Target, a bacterial DUF1844 domain-containing protein: MSQTTENKNQKLFMYLVGTFQSSAWIALGKMKNPMTKKVEKNINQASFYIDLLDMIEVKMKGNLSEYEEQLLINTVSELKMSFMDEKDKMGNNIVQKNDDNNDLISQTNENLSYDKTGEE

Starting minibinder: QTFKERIKEIAKEQFGDDFDYLAEMFDDIIPDDDDDDDDDDDEDVRIVVRAIAGYFINAIIFKEFLEENQ

A model of the two together, with the target as the first chain:
């Protein structure tokens, strides 16, 4: 229909994605914060911006061009990979090392939260 | 070739003429990396290039918007 409007909207969408992705990359320490000029990692803040981008994909599904959809999916995938890598470097540990936890899978909670969402 | 020089080289290839406009911002936002991290440089370099590319694309988009409103 209007190619000029579609091109403008696509650039605006790229800007929207770029804004949140830059905030996530700064929080992952892959780029300095432009205001302070320092690397300032904050893994929880990175997670927040990644969740925002995931939410945008969910809410806008079906209304994005192939290019826009691919951009968003690739961006989120790259951020999630970097997020997991940074988490591993920072603490070592979430996996906590005990290997024995599997036995406690407390099976009883199979489907546990499952009915919580329903109407009980 | 240092980590920053490798990043600038790739960015110059991606951004062409816009690289000169953006060049002063590179030093302010590319992390200073030293020996530390070794691992693997190539992956690390690609990740950083990916991060700064999004920031620069936004700057270019906004610059074009301002030029349309002159």
């Amino acid at each position: 229909m209007s190619q000029t409007t579609e091109n403008k909207n696509q650039k605006l969408f790229m800007y929207l994605v770029g804004t949140f992705q830059s905030s996530a990359w700064i929080a992952l320490g892959k780029m300095k914060n432009p205001m302070t000029k320092k690397v300032e990692k904050n893994i929880n803040q990175a997670s927040f911006y990644i969740d925002l981008l995931d939410m945008i994909e969910v809410k806008m599904k079906g209304n994005l061009s192939e290019y826009e959809e691919q951009l968003l999916i690739n961006t989120v995938s790259e951020l999630k990979m970097s997020f997991m890598d940074e988490k591993d470097k920072m603490g070592n540990n979430i996996v906590q090392k005990n290997d024995d936890n599997n036995d406690l899978i407390s099976q009883t909670n199979e489907n546990l939260s499952y009915d919580k969402t329903g109407e009980e | 070739q240092t980590f920053k020089e490798r990043i600038k080289e790739i960015a110059k290839e991606q951004f062409g003429d816009d690289f000169d406009y953006l060049a002063e911002m590179f030093d302010d936002i590319i992390p200073d990396d030293d020996d530390d991290d070794d691992d693997d440089d190539d992956e690390d370099v690609r990740i950083v290039v990916r991060a700064i590319a999004g920031y620069f694309i936004n700057a270019i988009i906004f610059k074009e918007f301002l030029e349309e409103n002159q």

All structures and outcomes below were predicted rather than measured, and real binding may differ.

## Candidate 1

The first changes to the binder were Pro31→Ile in a loop and Phe62→Met in helix 3. Pro31 had only grazed target Lys30, Met31, Lys32 and Val39, as Phe62 had target Tyr15. Modeling suggested that the binder gained affinity, and this candidate replaced the start as the reference for comparison.

Ile31 packed against target Lys30, Met31 and Val39, and Met62 against Tyr15, although binder Asp32 lost its salt bridge to target Lys32. Closer nonpolar packing at either site may have helped.

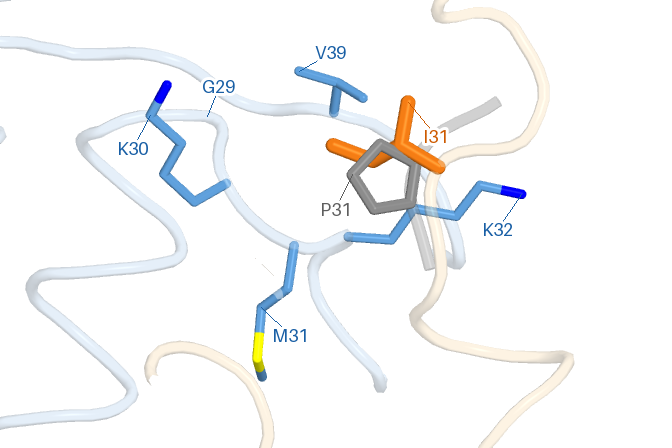
Pro31→Ile, with the old side chain gray, the new one orange, and target residues including Lys30, Met31 and Val39 blue. Only one of the repeated predictions is pictured each time, with dashes for its possible hydrogen bonds; only those that persist from model to model count as bonds in the text.

## Candidate 2

Ile29→Val in helix 2 came with Ala53→Ser in helix 3. Ile29 had rested on target Met31 and Pro34 and shared a backbone hydrogen bond with Lys32; Ala53 had no lasting contact. The bottom line was greatly improved predicted binding, and both changes entered the reference.

Contacts at both positions stayed the same, but binder Arg50 formed hydrogen bonds to target Gln21 and Thr75, possibly reflecting a subtle reseating of the binder.

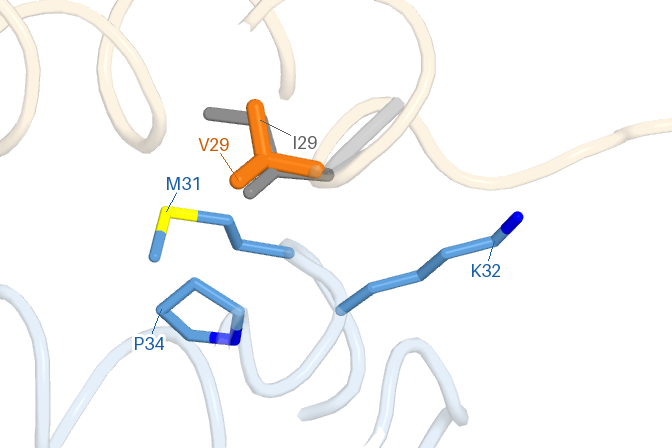
Ile29→Val beside target Met31, Lys32 and Pro34.

## Candidate 3

Asp28→Trp replaced a helix 2 residue salt-bridged to target Lys37, and Phe65→Leu a helix 3 residue that brushed target Lys8. The binder's predicted hold was about unchanged, so the reference stood.

Trp28 lay against target Lys37 without the charge pairing, Leu65 reached target Leu12, and binder Glu68 paired with target Lys11. Some packing on target Lys30 disappeared, so gains and losses may have canceled.

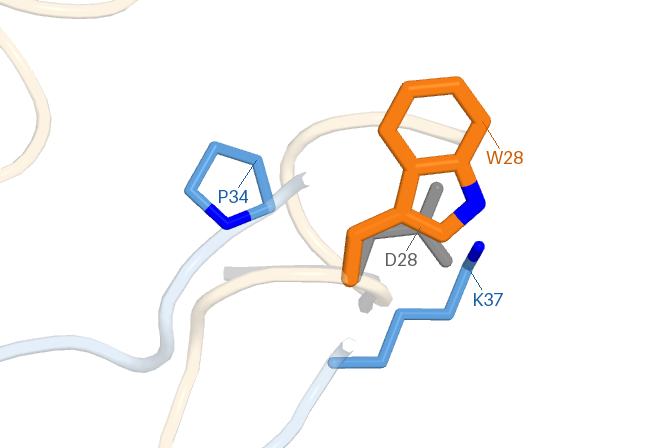
Asp28→Trp beside target Pro34 and Lys37.

## Candidate 4

Arg50→His and Ile61→Tyr both lay in helix 3. Arg50 had hydrogen-bonded to target Gln21 and Thr75 and salt-bridged to Glu78; Ile61 had touched target Lys11 and Tyr15. Modeling suggested a large loss of affinity, and neither change was kept.

His50 leaned on target Trp25 and Glu78, while Tyr61 added target Leu12. The shorter, mostly neutral histidine made none of arginine's polar links, a plausible cause.

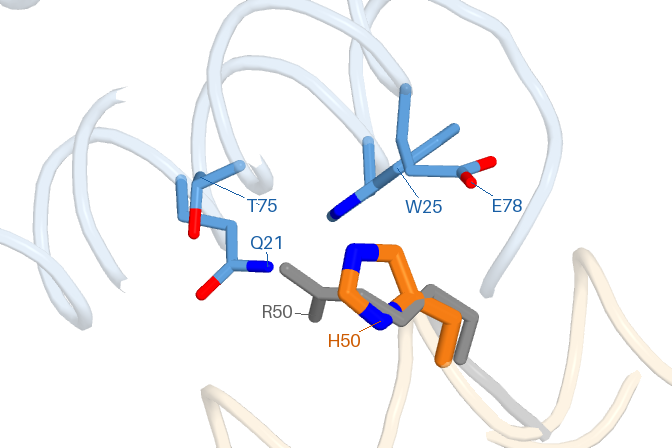
Arg50→His among target Gln21, Trp25, Thr75 and Glu78.

## Candidate 5

Ile30→Tyr altered a loop residue that skimmed target Lys32, and Glu64→Trp a helix 3 residue salt-bridged to target Lys11. The predicted hold loosened, and the pair was dropped.

Tyr30 remained peripheral, and Trp64 lay against target Lys8 and Lys11. That packing perhaps could not repay the lost charge pair; binder Arg50 also lost its bond to target Gln21.

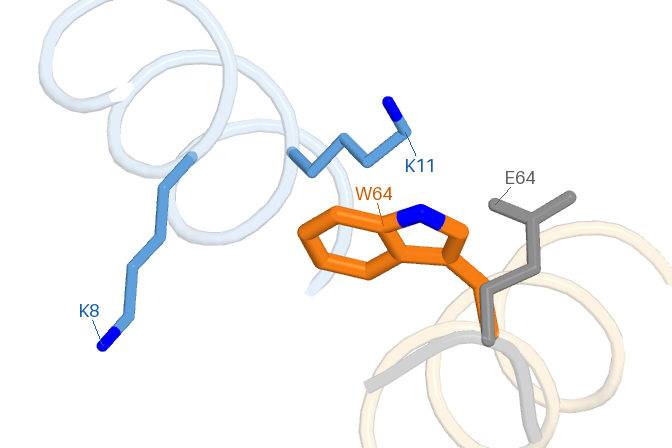
Glu64→Trp beside target Lys8 and Lys11.

## Candidate 6

Ile47→Trp and Arg50→Val replaced helix 3 residues that had contacted, respectively, target Lys30 and target Gln21, Thr75 and Glu78. The result was much poorer predicted binding, leaving the reference in place.

The binder could not be placed reliably. Valine cannot make arginine's polar links and tryptophan may have crowded the interface, but neither explanation could be checked.

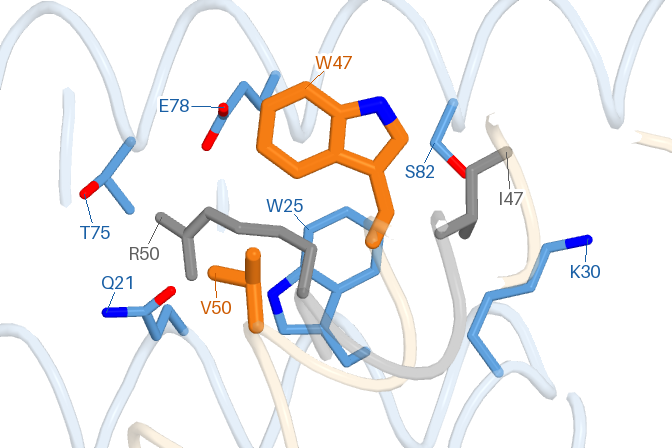
Ile47→Trp and Arg50→Val overlaid on the reference pose, near target Gln21, Trp25, Lys30 and Glu78.

## Candidate 7

Ile30→Val was combined with Phe65→Leu. The old residues had made only glancing contact with target Lys32 and Lys8, respectively. The predicted hold tightened, and this became the reference.

Leu65 packed against target Lys11 and Leu12, while Val30 stayed marginal. Binder Asp27 gained a backbone hydrogen bond to target Lys32, binder Ile47 met target Trp25, and binder Glu68 paired with target Lys11. Leu65 had brought no net gain alongside Trp28, so Val30 may have helped here, or Trp28 may have masked a benefit there.

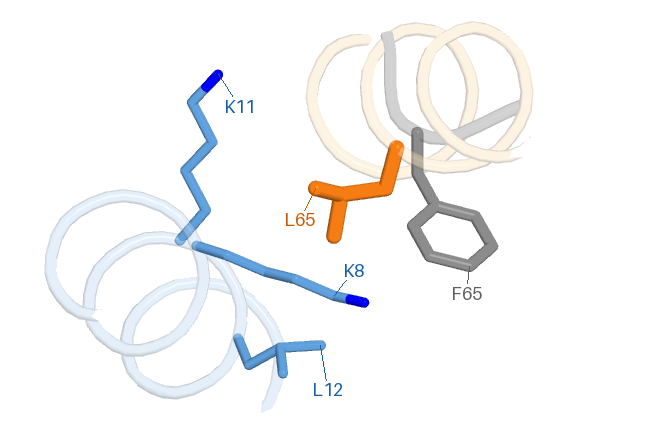
Phe65→Leu beside target Lys8, Lys11 and Leu12.

## Candidate 8

Val29→Gln changed a residue touching target Met31, Lys32 and Pro34, and Glu64→Tyr a salt-bridge partner of target Lys11. Modeling suggested that affinity fell sharply, and both were discarded.

Gln29 kept valine's contacts, but Tyr64 found no stable partner and the backbone bond from binder Asp27 vanished. Losing the salt bridge, or setting a polar amide on a nonpolar patch, could explain the drop.

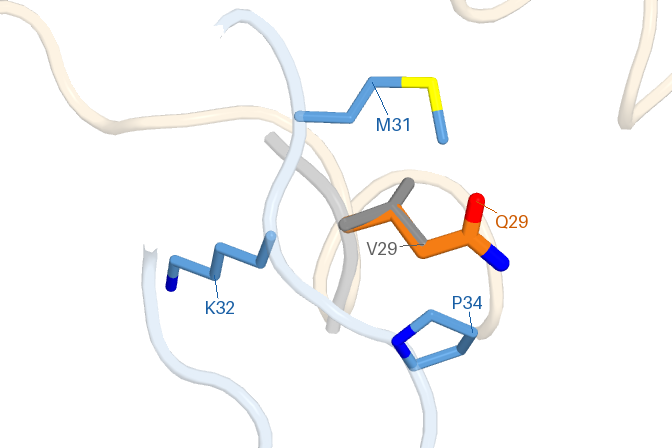
Val29→Gln beside target Met31, Lys32 and Pro34.

## Candidate 9

Ile31→Phe came with Arg50→Lys. Ile31 had covered target Lys30, Met31 and Val39, and Arg50 had engaged target Gln21, Thr75 and Glu78. On balance, predicted binding was essentially unaffected, and the reference stayed.

Phe31 added target Lys32. Lys50 lay against target Trp25 and Glu78 without arginine's hydrogen bonds or salt bridge. Retaining a positive charge may have sufficed, or the extra loop packing may have compensated.

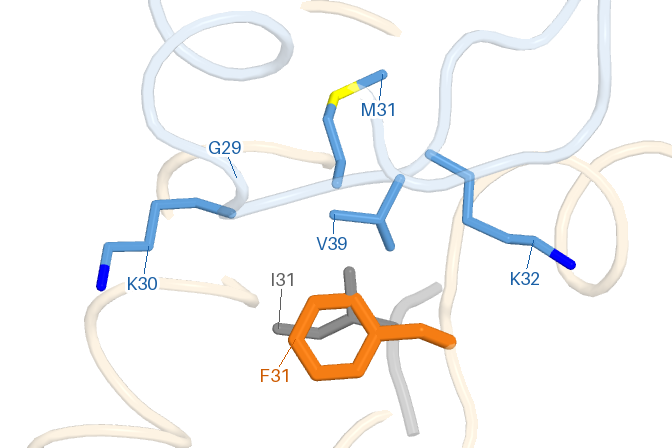
Ile31→Phe among target Lys30, Met31, Lys32 and Val39.

## Candidate 10

Ala51→Leu and Asn58→Met both lay in helix 3. Ala51 had sat against target Trp25 and Lys30; Asn58 had touched target Tyr15 and Gly18, hydrogen-bonding to Thr19 and the Tyr15 backbone. The predicted hold loosened greatly, and neither was retained.

No trustworthy complex emerged. Leucine may have been too large, and methionine lacks asparagine's hydrogen-bonding amide.

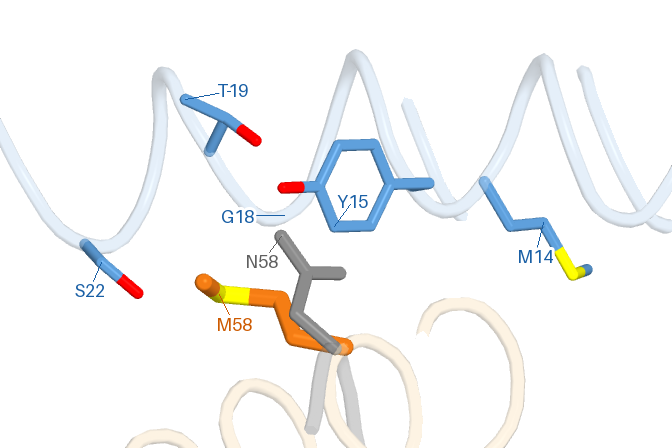
Asn58→Met near target Tyr15, Gly18 and Thr19.

## Candidate 11

Asp28→Tyr replaced the salt-bridge partner of target Lys37, and Ile47→Phe a residue resting on target Trp25 and Lys30. Modeling suggested that the binder lost much affinity, so the reference remained.

Tyr28 merely touched target Lys37, and Phe47 kept only Trp25. Binder Asp27 and Arg50 lost their hydrogen bonds to the target, suggesting that one or both rings disturbed the fit.

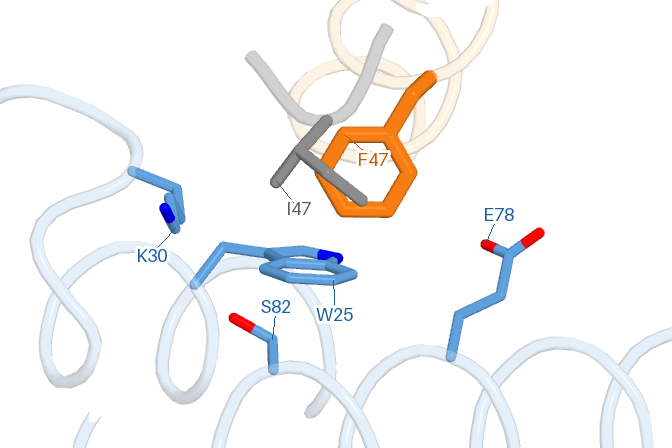
Ile47→Phe near target Trp25, Lys30, Glu78 and Ser82.

## Candidate 12

Asp28→Glu lengthened the acid paired with target Lys37, while Ile61→Ala shortened a side chain touching target Lys11, Met14 and Tyr15. The bottom line was far poorer predicted binding, and both were dropped.

Glu28 touched target Lys37 without a salt bridge, and Ala61 scarcely reached Tyr15. Either the lost pairing or the lost hydrophobic contact could have been responsible.

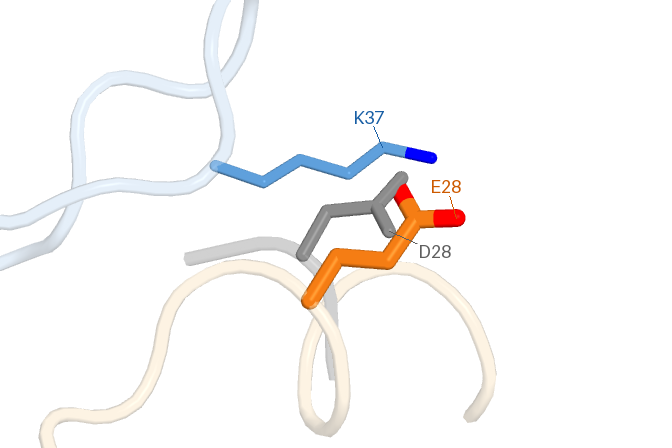
Asp28→Glu beside target Lys37.

## Candidate 13

Asp27→Leu in helix 2 accompanied the reversion Val30→Ile. Asp27 had made a backbone hydrogen bond to target Lys32, which Val30 only grazed. The predicted hold weakened markedly, and the reference stood.

The binder's placement was too uncertain for contacts to explain the loss.

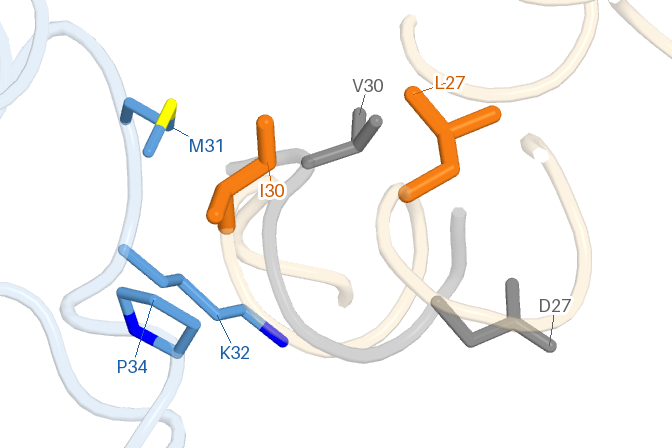
Val30→Ile and Asp27→Leu overlaid on the reference pose, near target Met31, Lys32 and Pro34.

## Candidate 14

Ile52→His and Met62→Ile changed helix 3 residues lying against target Met31 and Tyr15, respectively. Modeling suggested a steep loss of affinity, and neither was carried forward.

Both contacts survived, but binder Asp27 and Arg50 lost their hydrogen bonds to the target. A polar ring against methionine, or a branched residue replacing a flexible one, may have shifted the binder.

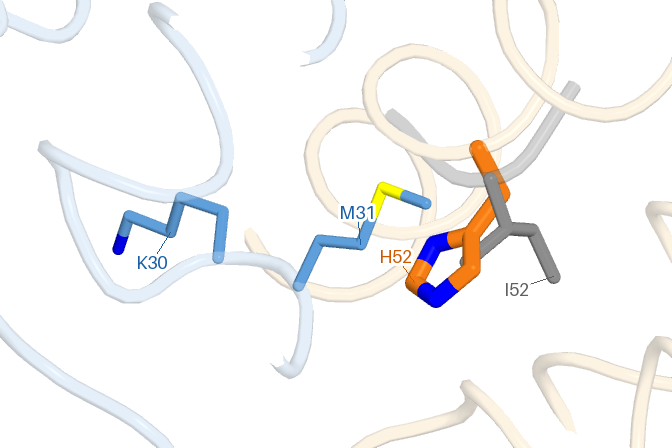
Ile52→His beside target Lys30 and Met31.

## Candidate 15

Val29→Asp came with Ala51→Phe. Val29 had contacted target Met31, Lys32 and Pro34, and Ala51 target Trp25 and Lys30. The upshot was much poorer predicted binding, and the pair was discarded.

No dependable arrangement was found. A charge on the nonpolar patch and a ring in alanine's small space were both plausible causes.

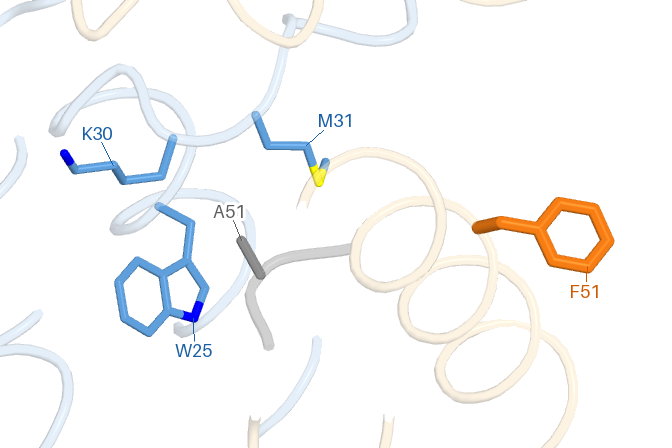
Ala51→Phe overlaid on the reference pose, near target Trp25, Lys30 and Met31.

## Candidate 16

Ala51→Gln altered a contact with target Trp25 and Lys30, and Ile61→Thr one with target Lys11, Met14 and Tyr15. The predicted hold became far looser, and the reference was kept.

Gln51 retained its neighbors, but binder Ile47 lost both of them, Arg50 lost its bond to target Gln21, and Thr61 no longer reached target Met14. Glutamine may have wedged the surfaces apart, while threonine offered less nonpolar surface.

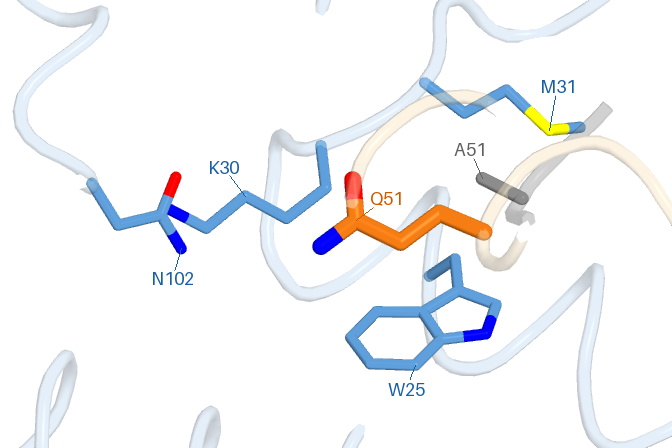
Ala51→Gln near target Trp25, Lys30 and Met31.

## Candidate 17

Asn58→Phe replaced the amide bonded to target Tyr15 and Thr19, and Leu65→Ile a residue touching target Lys11 and Leu12. Modeling suggested much lower affinity, and neither change was adopted.

The complex could not be modeled confidently. Phenylalanine cannot reproduce the amide's hydrogen bonds and may not have fitted over target Gly18, though Ile65 could also have contributed.

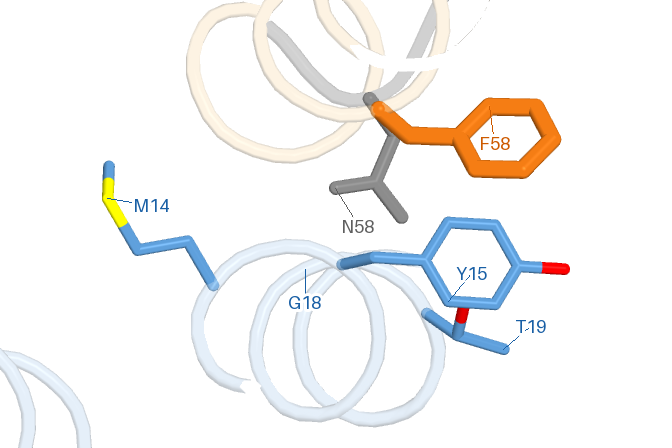
Asn58→Phe near target Met14, Tyr15, Gly18 and Thr19.

## Candidate 18

Val30→Ile was paired with Ile57→Val in helix 3. The old residues had only brushed target Lys32 and Met14, respectively. The bottom line was poorer predicted binding, so the reference stayed.

Both positions remained marginal, but binder Asp27 lost its bond to target Lys32 and binder Ile47 left target Trp25. Both contacts had appeared in candidate 7, hinting that Val30 acted indirectly through the loop's shape.

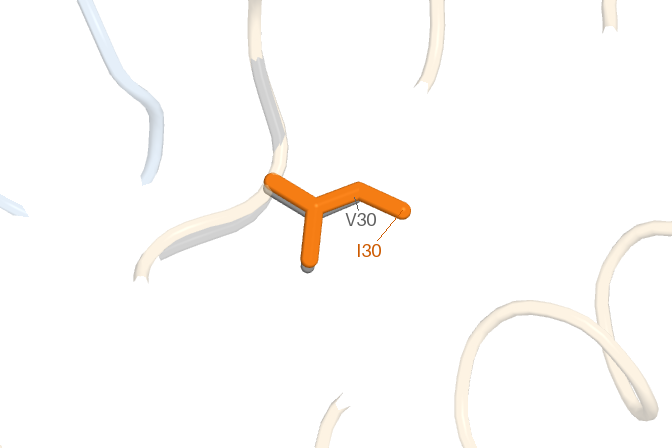
Val30→Ile, with no target residue close enough to be drawn.

## The final design

Candidate 7 was the best overall, with far better predicted binding than the start and a confidently modeled interface. It carried Ile29→Val, Ile30→Val, Pro31→Ile, Ala53→Ser, Phe62→Met and Phe65→Leu.

Final sequence: QTFKERIKEIAKEQFGDDFDYLAEMFDDVVIDDDDDDDDDDDEDVRIVVRAISGYFINAIIMKELLEENQ

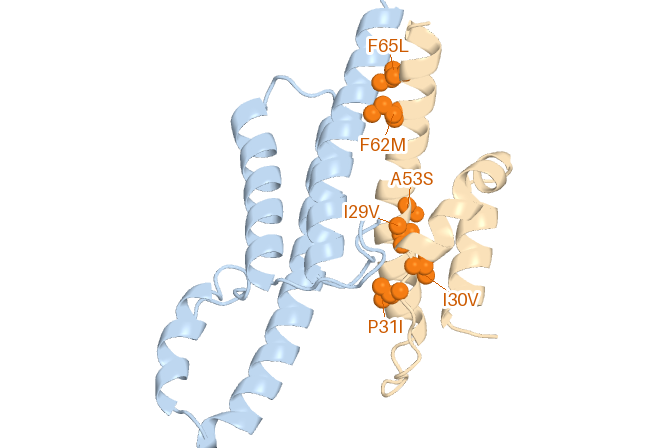
The final complex, with the target pale blue, the binder pale orange, and side chains that differ from the start as orange spheres.

## What the predictions favored

Because changes came in pairs, preferences at single positions were inferences. Around target Met31, Pro34 and Val39, the predictions favored hydrophobic packing from binder Val29, Ile31, Ile52 and Tyr55, with valine at neighboring position 30. Backbone hydrogen bonds to target Lys32 and a salt bridge from binder Asp28 to target Lys37 bordered this patch.

Along helix 3, they favored a long, positive side chain at binder position 50 facing target Glu78, Ile47 and a small Ala51 against target Trp25, and the Asn58 amide bonded to target Tyr15 and Thr19. Nonpolar Ile61, Met62 and Leu65 covered the target surface from Lys11 to Tyr15, while binder Glu64 and Glu68 paired with that lysine.

The predictions argued against enlarging binder position 51, putting polar residues at 29, 52 or 61, shrinking 61, replacing Asn58 with a hydrophobic residue, or removing the charge at 50 or 64.